Designing a Nanobody Against a DUF4365 Protein

The target is a bacterial DUF4365 domain-containing protein.

Target sequence: MTFRPKYETFEDLSKETIAIKKFISSFGEPVDFAKLPIQYKMDFCLIDNKTIKTFVEVKCRTNEKIAFSTYIISMSKVVVARSYSDFGVNCILLVQWTDQMGWVDLSSKEWDAKIGGRKDRGDWQDIEPVVHIPISEFNTVGEA

Starting nanobody, numbered sequentially along its chain: EVQLVESGGGLVQAGGSLRLSCVASGISSDDRFVAWYRQPPGNERDWVATIDPRRRPYADSVKGRFTVSRDNAKNTLYLQMNSLEPEDTATYYCWDLQYEIWGQGTLVTVSS

Folding the sequences together gives this model.
Amino acid sequence: MTFRPKYETFEDLSKETIAIKKFISSFGEPVDFAKLPIQYKMDFCLIDNKTIKTFVEVKCRTNEKIAFSTYIISMSKVVVARSYSDFGVNCILLVQWTDQMGWVDLSSKEWDAKIGGRKDRGDWQDIEPVVHIPISEFNTVGEA
Amino acid sequence: EVQLVESGGGLVQAGGSLRLSCVASGISSDDRFVAWYRQPPGNERDWVATIDPRRRPYADSVKGRFTVSRDNAKNTLYLQMNSLEPEDTATYYCWDLQYEIWGQGTLVTVSS
Repeated sequence: MTFRPKYETFEDLSKETIAIKKFISSFGEPVDFAKLPIQYKMDFCLIDNKTIKTFVEVKCRTNEKIAFSTYIISMSKVVVARSYSDFGVNCILLVQWTDQMGWVDLSSKEWDAKIGGRKDRGDWQDIEPVVHIPISEFNTVGEA
Repeated sequence: EVQLVESGGGLVQAGGSLRLSCVASGISSDDRFVAWYRQPPGNERDWVATIDPRRRPYADSVKGRFTVSRDNAKNTLYLQMNSLEPEDTATYYCWDLQYEIWGQGTLVTVSS
């Protein structure tokens, strides 16, 4: 089987791996990680003493954090994150902006859903609910 | 399919002006978060300006010379570029935060 997701490249994997390593190094204690299969809809799991309690979705942006007042993510990703939280696995969104890195727990609070998707055809199948996460909600990953 | 199409680029003398357009198709959100970037020849893309419902921040190198605006009836975002300098020569792109997509770019060449 040689199938890979259409939007994931070797370069994207390298950037994500660098980001997750930076994130883990900020913990001050040893934590491993592993890439999750695509059907889990999250990028990595964190492994602490052979236990998995955290999944991480990683996004690498080409803008500074303050370039926008918000981070926009599909509502479906938030729903998936809450489903894992119900199972006892926390889901972290980790964002690497060009100037800094930050994270937020996707299941830690209720987020306002807003209308996204296509408007020009009036087709409700093209509407995608999204969540706006204010950039102030992100916890900055500290420097060592 | 969501698409962004830039236009309005061209050759202009230093000190001149151009207005770039970014026409969005397939977008249904009224709260648009779109940024303009530029890529000088042989260099990386640099952020230029953002349209955000609450803010319109600009890079220091373009403050006072460039203005972003929108026309919701035409689903179009504009970059008004005044007092152009040769250093403004680049391919200009718009980028949509929600869909994480780029337009194809429009070339601006500023001659001395």

Every structure and every judgment of binding here comes from a computed prediction, not a measurement.

What does I27V+R55P+W95D do, with one mutation in each CDR? The starting nanobody has no reliable placement on the target, so the old residues have no contacts we can name. The design scores below the start and is equally hard to place, leaving the cause unexplained. The start remains the parent sequence, the best so far and the basis for the next design.

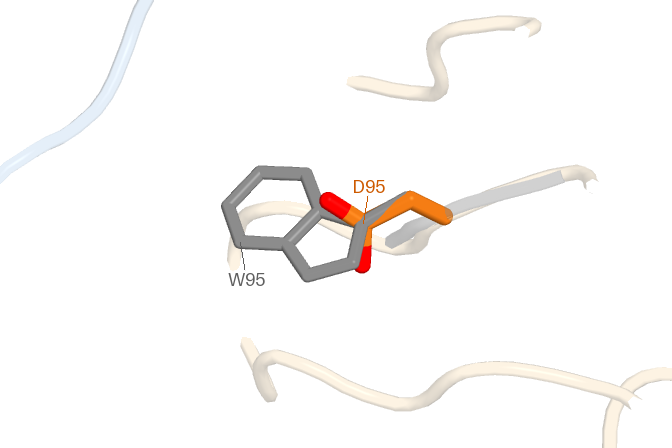
W95D, with the old binder laid onto the new pose, shows the old side chain in gray and the new in orange, while target residues, blue in close-ups, are too distant to appear. Dashes in these pictures mark polar contacts in a single prediction; the text counts only contacts that most of the models share.

What about R55E alone, reversing a charge in CDR2 where R55 has no assignable partner? It is predicted to be damaging and is dropped. Again no trustworthy pose emerges to tell us why.

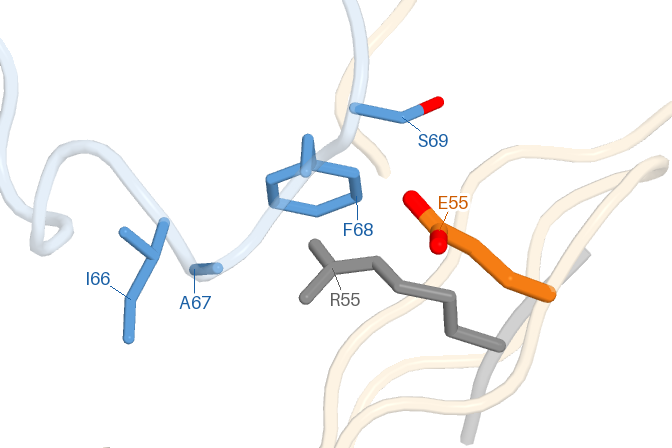
R55E beside target residues I66, A67, F68 and S69.

Does removing a hydroxyl matter, as Y99F does at a CDR3 tyrosine whose contacts are unknown? The mutation is predicted to be tolerated, scoring about level, and the parent sequence stays. F99 does rest against the target loop at G117 and R118, but that alone brings no clear gain.

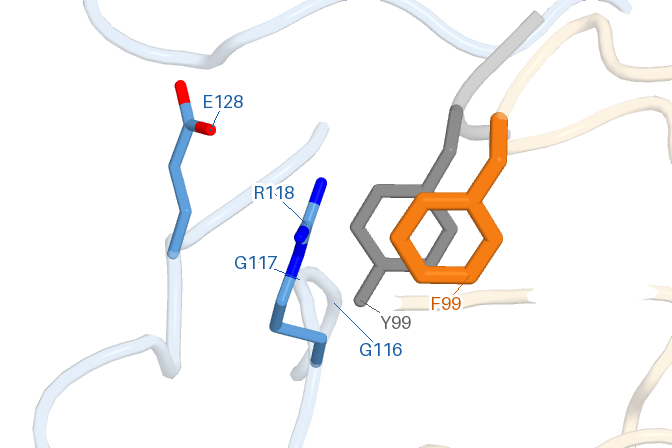
Y99F with target residues G116, G117, R118 and E128.

Suppose we combine D52E+L97E+Y99F, three positions without established contacts: what then? This design scores above the parent sequence and replaces it. In CDR2, E52 hydrogen-bonds to target S69, including its backbone. In CDR3, E97 forms a salt bridge with target R61 and lies against F68 and I72, while F99 grazes target G117 and E128. Since Y99F alone changed little, one or both glutamates probably matter, though we cannot separate them.

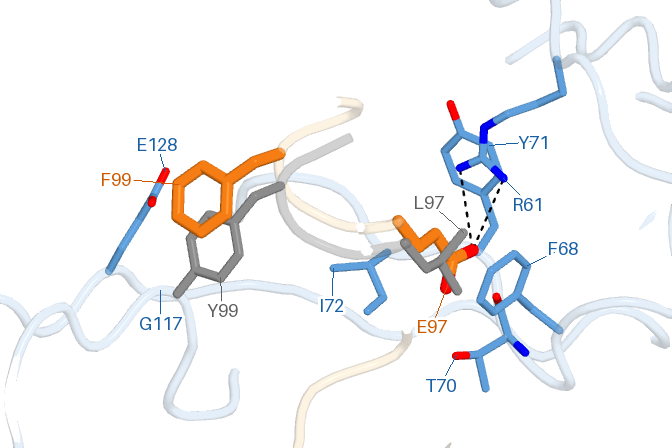
L97E and Y99F among target residues R61, F68, I72, G117 and E128.

How does T50L fare, given that T50 in CDR2 hydrogen-bonds to the backbone of target A67 and leans on F68? It falls far below the parent sequence, and the pose becomes uncertain. Leucine has no hydroxyl and takes more room, so it probably sacrifices the hydrogen bond and crowds this spot.

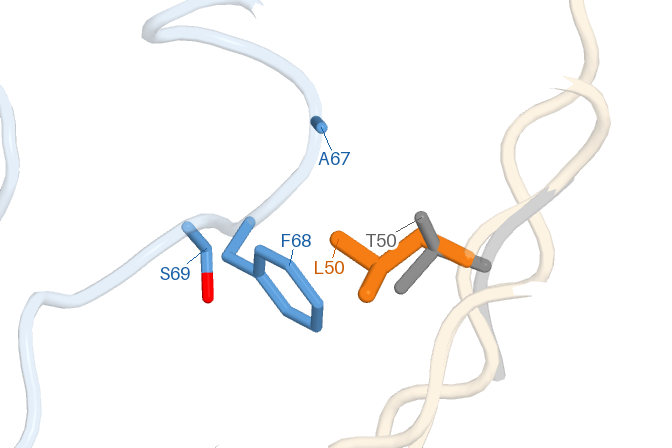
T50L laid onto the earlier pose, near target A67, F68 and S69.

What if E97Y puts an aromatic ring in place of the glutamate that pairs with target R61 and touches F68 and I72? The mutation is predicted to be damaging. Y97 touches those residues plus target Y71 and hydrogen-bonds to the I72 backbone, and binder F33 and F99 gain contacts too. But the salt bridge disappears, and binder Q98 leaves target I72 and V130. The added packing apparently does not repay those losses.

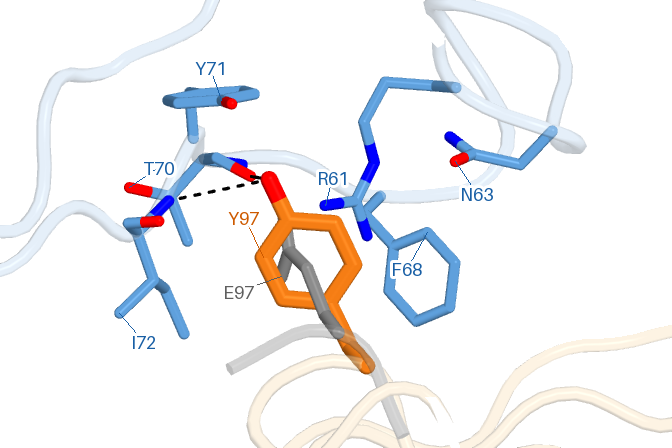
E97Y surrounded by target R61, F68, Y71 and I72.

V34 in CDR1 only brushes target F68, so what should we expect from V34P? The design scores far below the parent sequence and cannot be placed reliably. Proline removes a backbone hydrogen-bond donor and restricts the chain, which may distort the strand carrying binder F33 and A35.

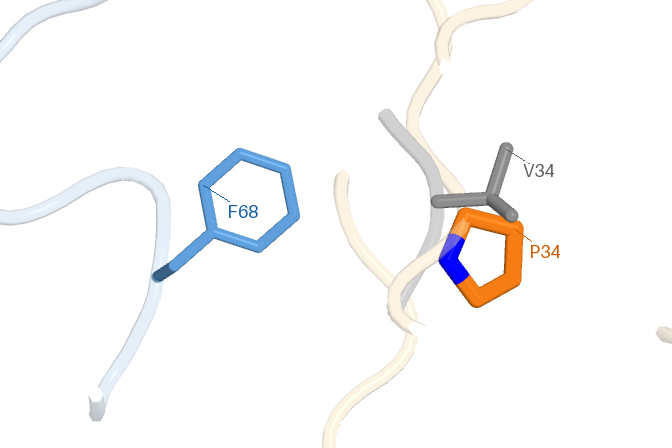
V34P laid onto the earlier pose, next to target F68.

And G26R+D30E+E97P? G26 and D30 in CDR1 make no lasting contact, whereas E97 meets target R61, F68 and I72. The combination is predicted to be severely damaging, with no dependable pose. Losing the salt bridge while constraining CDR3 is a plausible cause, but the CDR1 mutations may share the blame.

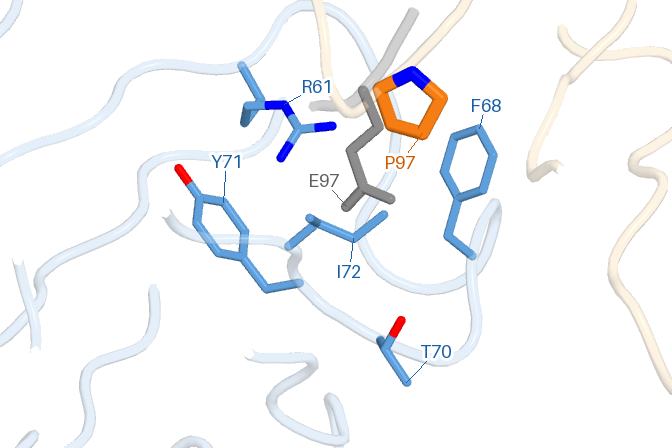
E97P with target R61, F68, T70, Y71 and I72.

What happens when E97D keeps the charge but shortens the side chain facing target R61, F68 and I72? It scores below the parent sequence. D97 retains the salt bridge and the F68 contact but no longer reaches I72, and binder Q98 loses target V130. Taken with the tyrosine, this suggests that glutamate suits the site by supplying charge and reach together.

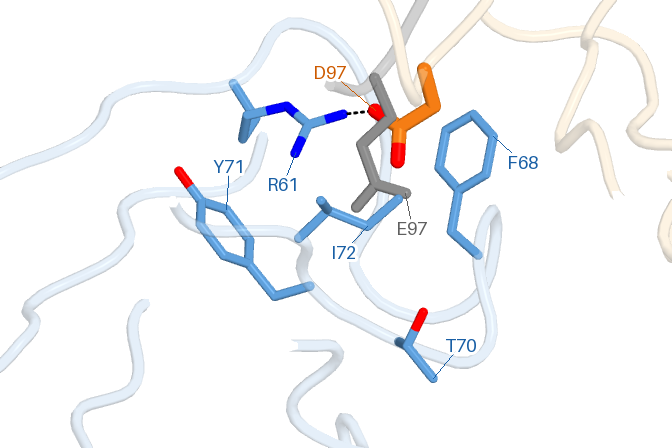
E97D alongside target R61, F68 and I72.

How does R55K compare, where R55 hydrogen-bonds to the backbone of target I66 and rests on S69? The exchange is predicted to be damaging. K55 merely skims S69, and the hydrogen bond is gone. With both glutamate and lysine scoring below arginine, its long reach and multiple hydrogen-bond donors seem to matter beyond charge alone.

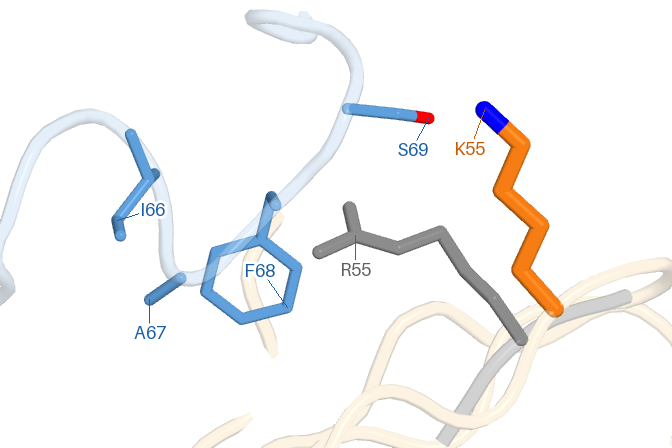
R55K near target I66, A67, F68 and S69.

Where does I27Y+A35I+Q98V land? In CDR1, I27 grazes target R118 and A35 sits against F68, while Q98 in CDR3 contacts target I72, G116 and V130. The design lands far below the parent sequence, without a credible pose. Isoleucine may be too bulky beside F68, though any of the three mutations could be responsible.

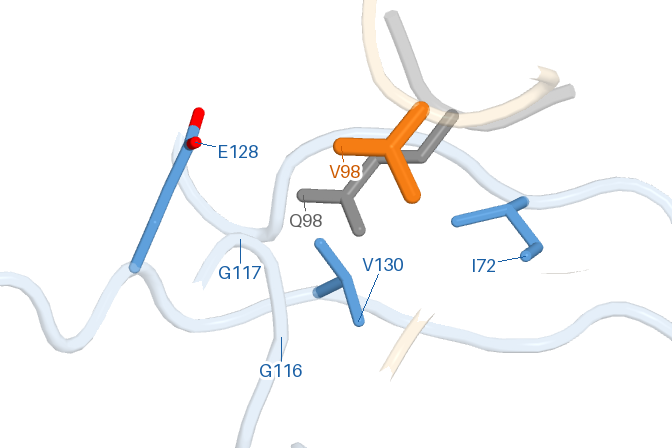
Q98V laid onto the earlier pose, with target I72, G116 and V130.

Does D30S make a difference, when D30 has no persistent partner on the target? It is predicted to be damaging. S30 has no partner either, so direct contacts do not explain this. Elsewhere, binder W47 gains a backbone hydrogen bond with target T62 and binder P57 meets target A67, while binder Q98 loses target I72 and V130, hinting at a shifted fit.

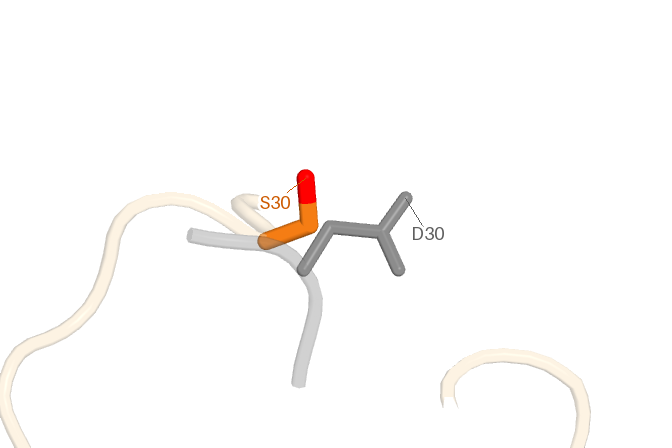
D30S, with the old binder laid onto the new pose and no target residue near enough to draw.

What of W95F, a smaller ring for the CDR3 tryptophan lying against target R61 and F68? It is predicted to be advantageous and joins the parent sequence. F95 keeps F68 and meets target N63. Binder Y37 trades its N63 contact for a hydrogen bond to target E64, the E97 backbone hydrogen-bonds to target R61, and F99 reaches target R118. Although E97 stops packing against R61 and Q98 loses target V130, the smaller ring may let the two surfaces settle together better.

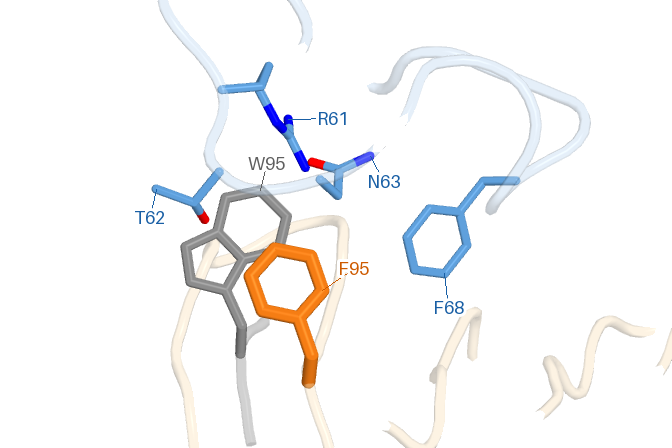
W95F with target R61, T62, N63 and F68.

How about E100D, shortening a CDR3 glutamate that lies against target R61, forms a salt bridge with it and hydrogen-bonds to the T62 backbone? The design scores about the same, and the parent sequence keeps E100. D100 preserves the salt bridge and hydrogen-bonds to T62, which probably explains the tolerance despite some lost packing at binder V2, E52 and F99.

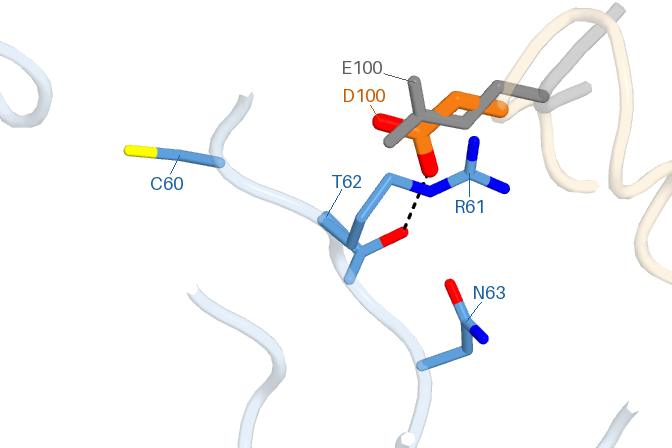
E100D beside target C60, R61, T62 and N63.

What follows from Q98E, which puts a negative charge on a side chain now touching only target I72? It scores above the parent sequence and is kept. E98 holds I72, adds target G116 and hydrogen-bonds to the G117 backbone. Target E128 carries a like charge nearby, but the new contacts apparently outweigh any repulsion.

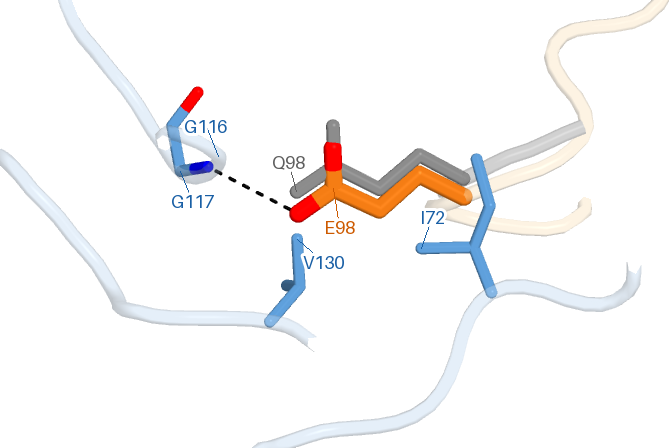
Q98E among target I72, G116, G117 and V130.

The best design overall carries D52E+W95F+L97E+Q98E+Y99F, scores far above the start and has a confidently predicted interface.

Its sequence: EVQLVESGGGLVQAGGSLRLSCVASGISSDDRFVAWYRQPPGNERDWVATIEPRRRPYADSVKGRFTVSRDNAKNTLYLQMNSLEPEDTATYYCFDEEFEIWGQGTLVTVSS

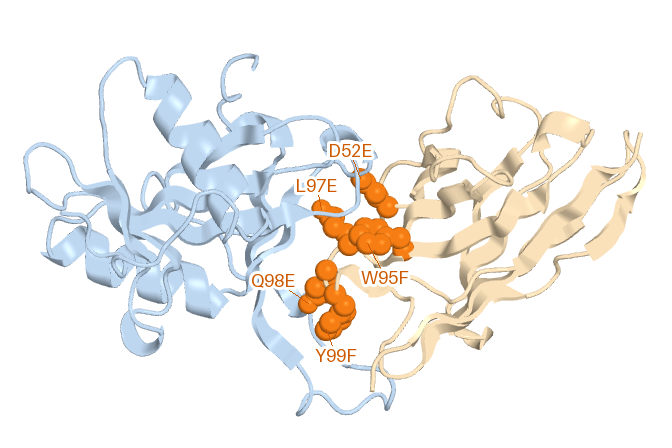
The whole final complex, with the target pale blue, the binder pale orange and side chains that differ from the start as orange spheres.

So what does this target want from a binder? The predictions favor a snug cover over target F68 and I72, supplied by aromatic F33, small A35, phenylalanine rather than tryptophan at 95, and glutamates at 97 and 98. Polar contacts surround that patch. Binder T50, E52 and R55 engage target A67 and S69, E98 bonds to the G117 backbone, and framework Y37 and W102 bond to target E64 and T62. Either acid at binder position 100 pairs with target R61, which E97 holds through its backbone in the final model. Binder F99, V2 and I27 gather around target R118.

The predictions argue against leucine at 50, lysine or glutamate at 55, tyrosine or aspartate at 97, and proline at 34. They also favor aspartate over serine at 30, even though neither makes steady contact with the target.